# Recognition of a cobalamin biosynthesis protein by a nanobody

The target is a cobalamin biosynthesis protein from Actinoplanes sp. TFC3, or possibly one domain of it. The site combines a strand and its neighbouring helices and loops, and the binder is a 126-residue nanobody. All structures and binding effects described here are computed, and none is measured.

Target sequence: MSFYLGIGARSGVLITELEQAVAALELTEVAGVGTLDRRGFLMEAFAAGRGGPLLLFSQAELAQVRTPGVVLRTGAPSVAEASALLAAGPGARLVVPKRPFARVTVAVAERSL

Starting nanobody: QVQLQESGGGLVQAGGSLRLSCAASGNTGRIEKMGWYRQAPGKERELVASITSGGSTTYADSVKGRFTISRDNAKNTVYLQMNSLKPEDTAVYYCAALIYITDFGGYDGGPRIYYWGQGTQVTVSS

Backbone model:
């Protein structure tokens, strides 16, 4: 199973907020987690021991991702959606579009193959 | 793909010592940092110690003076010497490596990727 979690989070986020947002997706397992490069150390702690890599993308890298619904409306891709798609790799598709939870936004992409 | 293999965990009496090792293998690219995280039952995961490729170290306050991180760049291996162990040090210890990969996804640059070991149990008895 090749689902990749994308996470956007604001400064000051708590690990319990990350856990609650991910639990709401009801996934059994993810192959990896993508996010914007570090604004806080909690993403590293959250990802430790979850069984897949943590991929850290720059703003410039995330800006290269086309998410047609978001780009057409806002002109900028969602961090959660873009990082999920980049982590999952070429040809990936969103299976859970962005879901906001207080200071956390999550999305899920499935690897193509 | 990168694999991290931990060793050296186990049961030790308070005041004792253990040395953890973690070797990185596979397509390791450029390793920018290696280190150790731990998670005790009912507690959040925390950074214990890290060391950059240039030799800069960082330690959690709770382990300063007792733990020493070191690295063998030729072997892509990191060590954690743990002295004066306390029951509060009981946890699963996870090795981590931060790796920069330049040919990811066909664009200029590439992500920094944390890879994790499976964890090794350290138990300190009173």
């Amino acid at each position: 199973m090749s689902f990749y979690l994308g996470i956007g989070a604001r400064s000051g986020v708590l690990i319990t907020e990350l856990e609650q947002a991910v639990a709401a997706l009801e996934l059994t397992e993810v192959a990896g987690v993508g996010t914007l490069d570090r604004r806080g150390f909690l993403m590293e702690a959250f990802a430790a021991g979850r069984g897949g890599p943590l991929l850290l993308f720059s703003q410039a890298e995330l800006a290269q991702v086309r998410t047609p619904g978001v780009v057409l409306r806002t002109g900028a891709p969602s961090v959660a959606e873009a990082s999920a798609l980049l982590a999952a790799g070429p040809g990936a598709r969103l299976v859970v579009p962005k879901r906001p939870f207080a200071r956390v936004t999550v999305a899920v992409a499935e690897r193509s193959l | 793909q990168v694999q991290l293999q931990e060793s050296g965990g186990g049961l030790v009496q308070a005041g004792g010592s253990l040395r953890l090792s973690c070797a990185a293998s596979g397509n390791t690219g450029r390793i920018e940092k290696m280190g150790w995280y731990r998670q005790a039952p009912g507690k959040e995961r925390e950074l214990v110690a890290s060391i950059t490729s240039g030799g800069s170290t960082t330690y959690a306050d709770s382990v300063k003076g007792r733990f020493t991180i070191s690295r063998d760049n030729a072997k892509n291996t990191v060590y954690l010497q743990m002295n004066s162990l306390k029951p509060e040090d009981t946890a699963v210890y996870y090795c981590a490596a931060l790796i920069y990969i330049t040919d990811f996804g066909g664009y200029d640059g590439g992500p920094r990727i944390y890879y994790w070991g499976q964890g090794t149990q350290v138990t300190v008895s009173s």

Numbering is sequential along each chain and follows no antibody scheme. The binder's CDR3 loop pairs with the strand at target L54 and L56, while its framework rests against the helix and loop from target E44 to G49. Each design adds substitutions to the best design so far and is compared with it.

## CDR3 along the target strand

F104D/P111L is predicted to leave the nanobody a far poorer binder. Originally, binder F104 lies against target L55 and binder P111 against target F57, but the variant has no reliable docked structure. Placing a carboxylate beside leucine is a plausible cost, although the two substitutions cannot be separated.

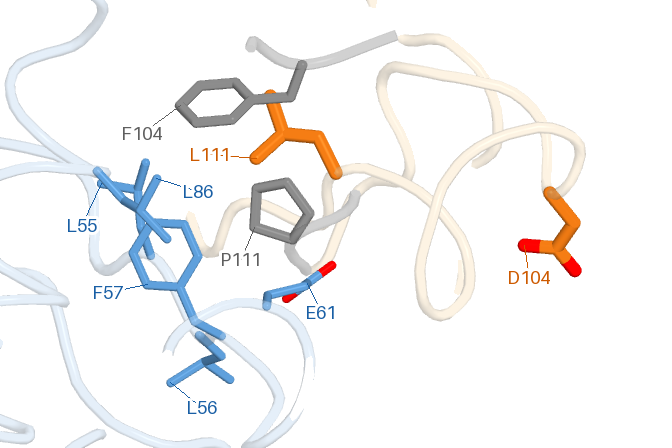
F104D/P111L is overlaid on the earlier pose near target L55 and F57, with old side chains gray, new ones orange and target residues blue. Each close-up shows one of several predicted models, with close polar atoms joined by dashes; only those that persist from model to model count as bonds in the text.

Once G109L/R112S is in the sequence, predicted affinity is lower. Binder L109 contacts target E61, which glycine only grazed, and binder Y107 gains contact with target P90. Serine 112 keeps the backbone hydrogen bonding to target L56 but loses arginine's packing against it. The long nonpolar stem of arginine may therefore matter.

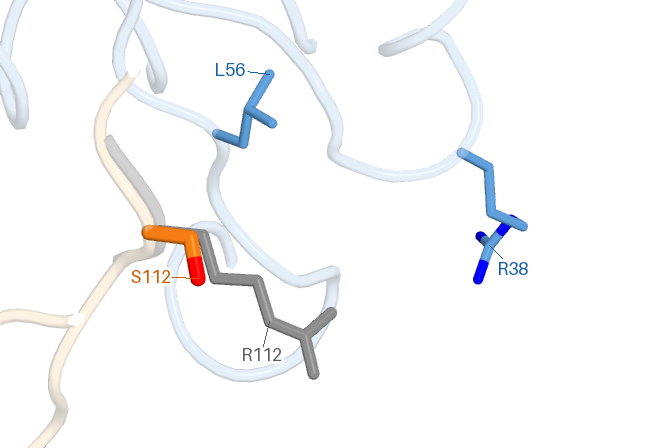
R112S is shown with target R38 and L56.

With F104Y/G110N in place, the target is modelled as engaged about as well as by the best design so far. Binder Y104 retains the L55 contact and adds a hydrogen bond to the backbone of target A87. Binder N110 preserves the backbone hydrogen bond to target E61, and binder D108 gains one to target Q64. The added bonds bring no clear benefit, and the starting design stays.

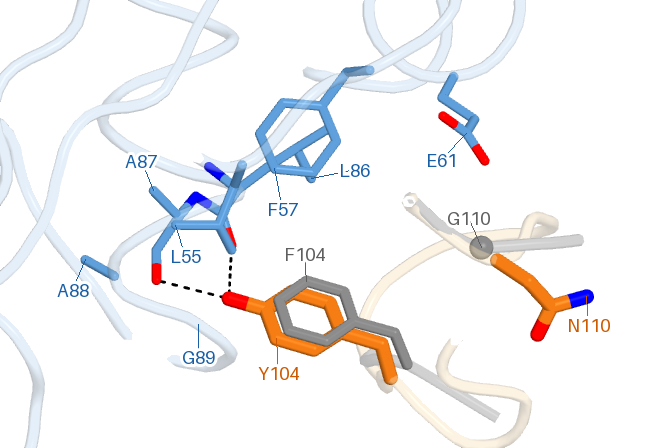
F104Y/G110N is shown with target L55, E61 and A87.

The G109A/Y114F design is computed to be strongly affinity-reducing, with no dependable binding mode. Binder G109 has little contact to lose. Binder Y114, however, lies against target E44, L54 and L56, pairs with the L54 backbone and hydrogen-bonds to E44. Phenylalanine lacks the hydroxyl suited to that carboxylate, a possible cause of the loss.

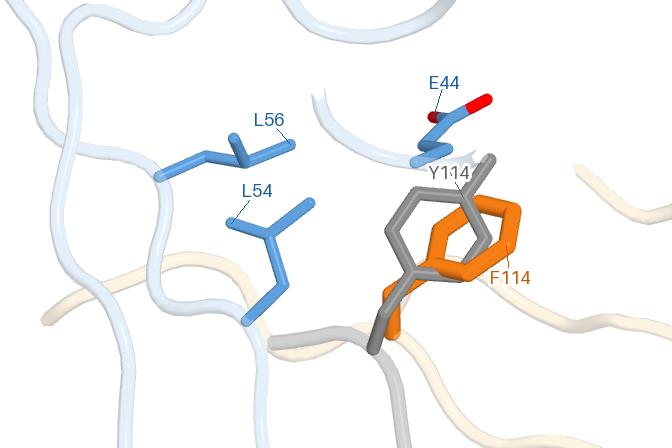
Y114F is shown with target E44, L54 and L56.

If G110F/Y114R is applied, binding is expected to fall sharply, and the binder finds no settled position. Arginine could in principle pair with target E44, but it lacks tyrosine's ring for covering the leucines. Phenylalanine may also crowd the loop where binder G110 bonds to target E61.

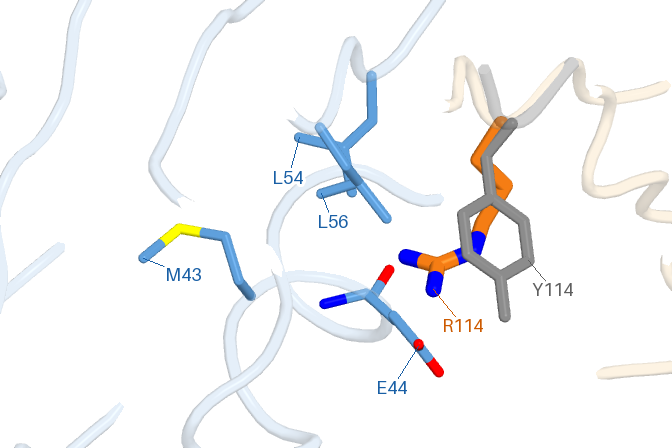
Y114R is overlaid on the earlier pose beside target E44, L54 and L56.

## The rim of the site and the strand beside it

G105R/P111I is predicted to make a better binder, and both substitutions are carried forward. Binder G105 has no consistent contact, whereas arginine hydrogen-bonds to target Y4 and the backbone of A87 and A88. It also rests against target Y4 and R111, despite the latter's like charge. Binder I111 keeps proline's contact with target F57. Elsewhere, binder R45 gains a salt bridge to target E19, and binder Y107 bonds to the target L86 backbone. Arginine's reach probably helps, though isoleucine may share the credit.

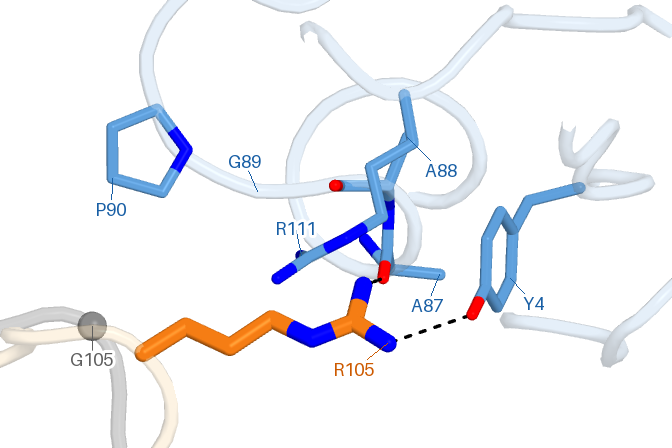
G105R is shown near target Y4, A87, A88 and R111, with the old binder overlaid on the new pose.

With I113V/Y114V in the sequence, computed affinity is much lower and the docking becomes unreliable. Binder I113 normally covers target P53 and L55, while Y114 covers L54 and L56. Shortening both probably removes too much nonpolar surface, and valine cannot replace the side-chain hydrogen bond to target E44.

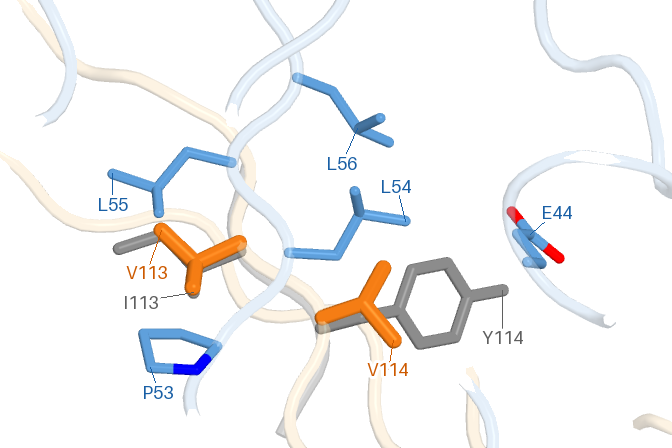
I113V/Y114V is shown with target E44 and P53 to L56.

Y107R/G110S is modelled as engaging the target far worse than the best design so far, without a credible complex. Binder Y107 had leaned on target L86 and bonded to its backbone, an arrangement arginine may not reproduce. Binder G110 by now only brushes target E61, so any cost of serine may lie in loop shape.

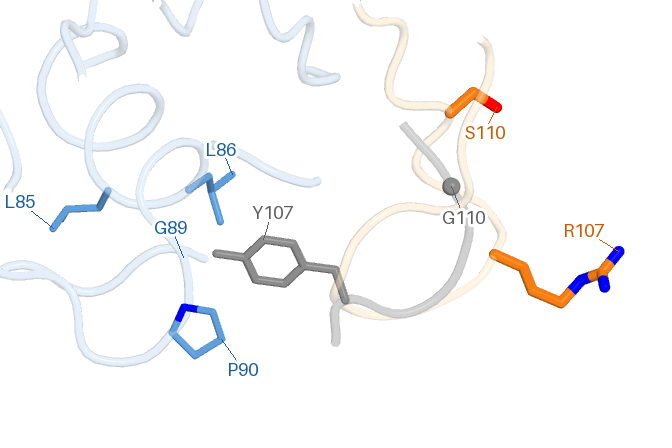
Y107R/G110S is overlaid on the earlier pose near target L86 and P90.

T28I/G110S is also classed by prediction as strongly affinity-reducing, again with no settled structure. Binder T28, in CDR1, makes no consistent contact and G110 hardly any, so contacts do not explain the result. The recurrence of G110S casts suspicion on serine, but glycine cannot be called essential, since asparagine was tolerated earlier.

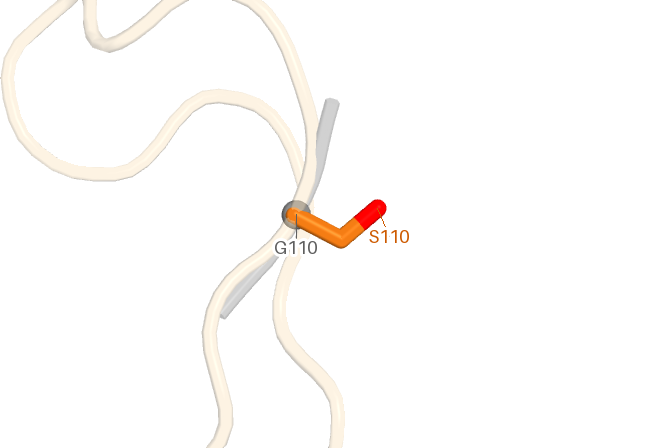
G110S is shown with no target residue close enough to be drawn.

If F104Y/Y107V is applied, predicted binding goes up, and this becomes the best design so far. Binder Y104 keeps the L55 contact while both touching target A87 and bonding to its backbone. Valine 107 trades tyrosine's interactions with target L86 for contact with E61. Binder R112 regains packing against target L56, while R105 loses its packing against Y4. Since F104Y was neutral alongside G110N, the gain may depend on valine or on the substitutions accepted since.

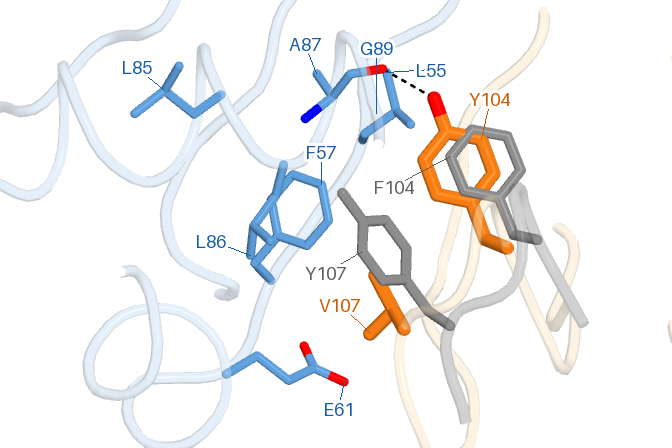
F104Y/Y107V is shown with target L55, E61, L86 and A87.

## The flanks and core of the CDR3 contact

I101V/D108S is predicted to yield a better binder, and both substitutions are kept. Binder position 101 has no lasting contact with either side chain, and position 108 only skims target E61 before and after. Contacts thus leave the gain unexplained, although removing a negative charge near a glutamate could ease repulsion.

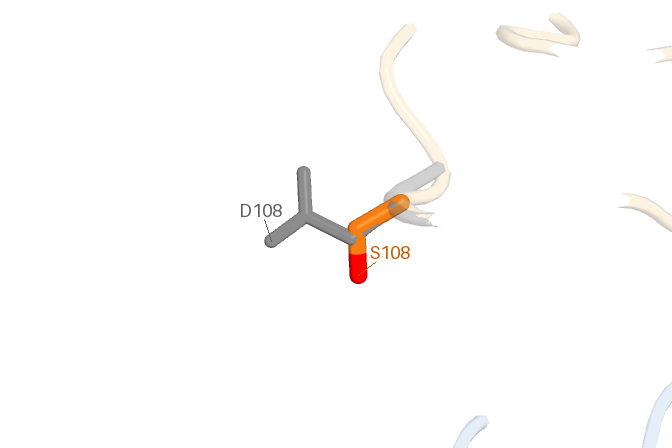
D108S is shown with no target residue close enough to be drawn.

Once L98T/Y114G is introduced, expected affinity is far lower and no reliable complex forms in the model. Binder L98 has only marginal contact with target L56. Glycine 114 gives up the entire side chain that spans target E44, L54 and L56, which seems the likelier cause.

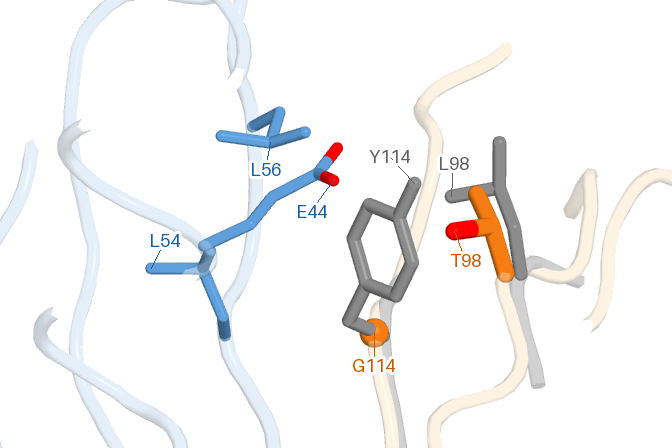
L98T/Y114G is shown with target E44, L54 and L56.

With R105F/I113Y in place, predicted engagement is much worse than for the best design so far, and the binder's placement is uncertain. Phenylalanine cannot make arginine's side-chain hydrogen bonds to target Y4 and the A87 backbone. Tyrosine may also be too bulky where binder I113 meets target P53 and L55.

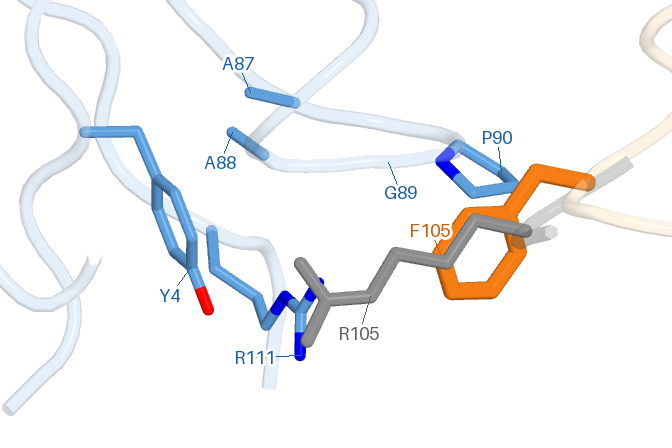
R105F is shown with target Y4, A87, G89 and R111.

The Y104R/Y114F design is computed to be strongly affinity-reducing and has no trustworthy docked structure. Arginine puts a charge where binder Y104 lies against nonpolar target L55, F57 and A87. Phenylalanine again removes the hydroxyl facing target E44. Either could account for the loss.

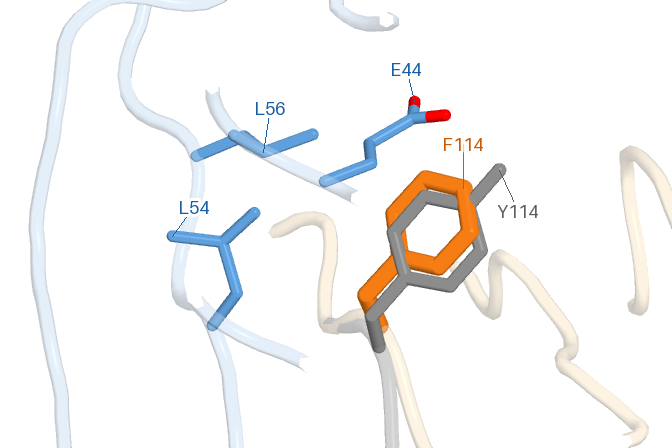
Y114F is shown beside target E44, L54 and L56.

If S108T/I113V is applied, modelled binding goes down. Binder T108 grazes target E61 as serine did, and V113 still meets target P53 and L55. The contact partners are unchanged, though the smaller valine may fit less snugly. Because this complex persists, the more severe result of I113V/Y114V probably owed much to Y114V.

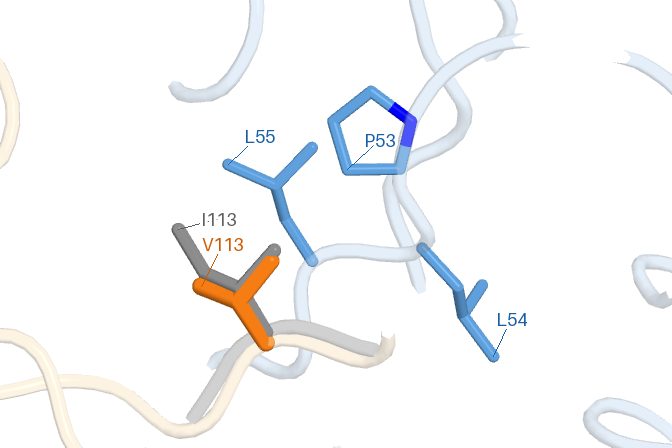
I113V is shown with target P53, L54 and L55.

L98W/I113Y is predicted to leave a far poorer binder, with no well-defined binding mode. Large rings replace binder L98, at the fringe of target L56, and I113, against target P53 and L55. Crowding along the strand is a reasonable inference, consistent with the other design containing I113Y.

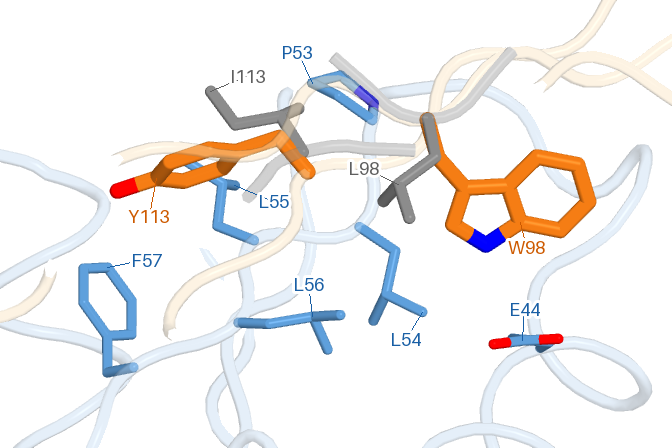
L98W/I113Y is overlaid on the earlier pose near target P53, L55 and L56.

Once V107G/Y115F is in the sequence, computed affinity is much lower. Glycine 107 loses valine's contact with target E61, whereas binder F115 rests on target P53 as tyrosine did. The lost contact and a more flexible loop may be responsible, though a role for the missing hydroxyl is not excluded.

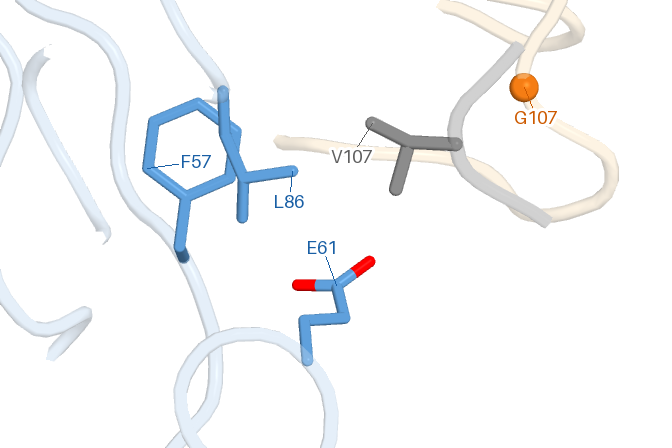
V107G is shown with target F57, E61 and L86.

## The interface as a whole

The best design overall carries I101V/F104Y/G105R/Y107V/D108S/P111I. It is predicted to bind far better than the starting nanobody, and its interface is modelled with confidence.

Final nanobody: QVQLQESGGGLVQAGGSLRLSCAASGNTGRIEKMGWYRQAPGKERELVASITSGGSTTYADSVKGRFTISRDNAKNTVYLQMNSLKPEDTAVYYCAALIYVTDYRGVSGGIRIYYWGQGTQVTVSS

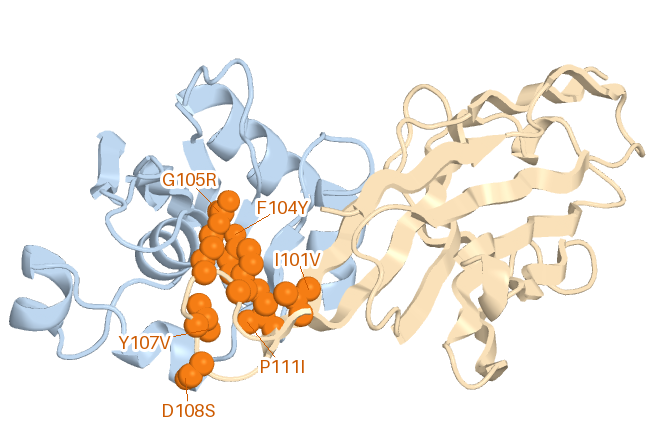
The final complex shows the target in pale blue, the binder in pale orange and the substituted side chains as orange spheres.

The predictions favor a CDR3 that pairs with the target strand through binder R112 and Y114 and covers its nonpolar side chains. Binder position 114 appears to need tyrosine, with a ring for target L54 and L56 and a hydroxyl for E44. Isoleucine suits binder positions 111 and 113 over target P53, L55 and F57, and a long side chain at 112 suits L56.

At the rim, the favored binder residues are Y104 and R105, which reach the target A87 backbone, together with compact V107 and uncharged S108 near target E61. Binder Y115 rests on target P53, while the unaltered framework residues Y37, R45 and W116 hold the region from target E44 to A48.

Because substitutions were made in pairs, individual preferences remain inferences. The predictions argue against replacing binder Y114, placing a charge at 104, enlarging or trimming I113, shortening R112, or putting glycine at 107 or serine at 110.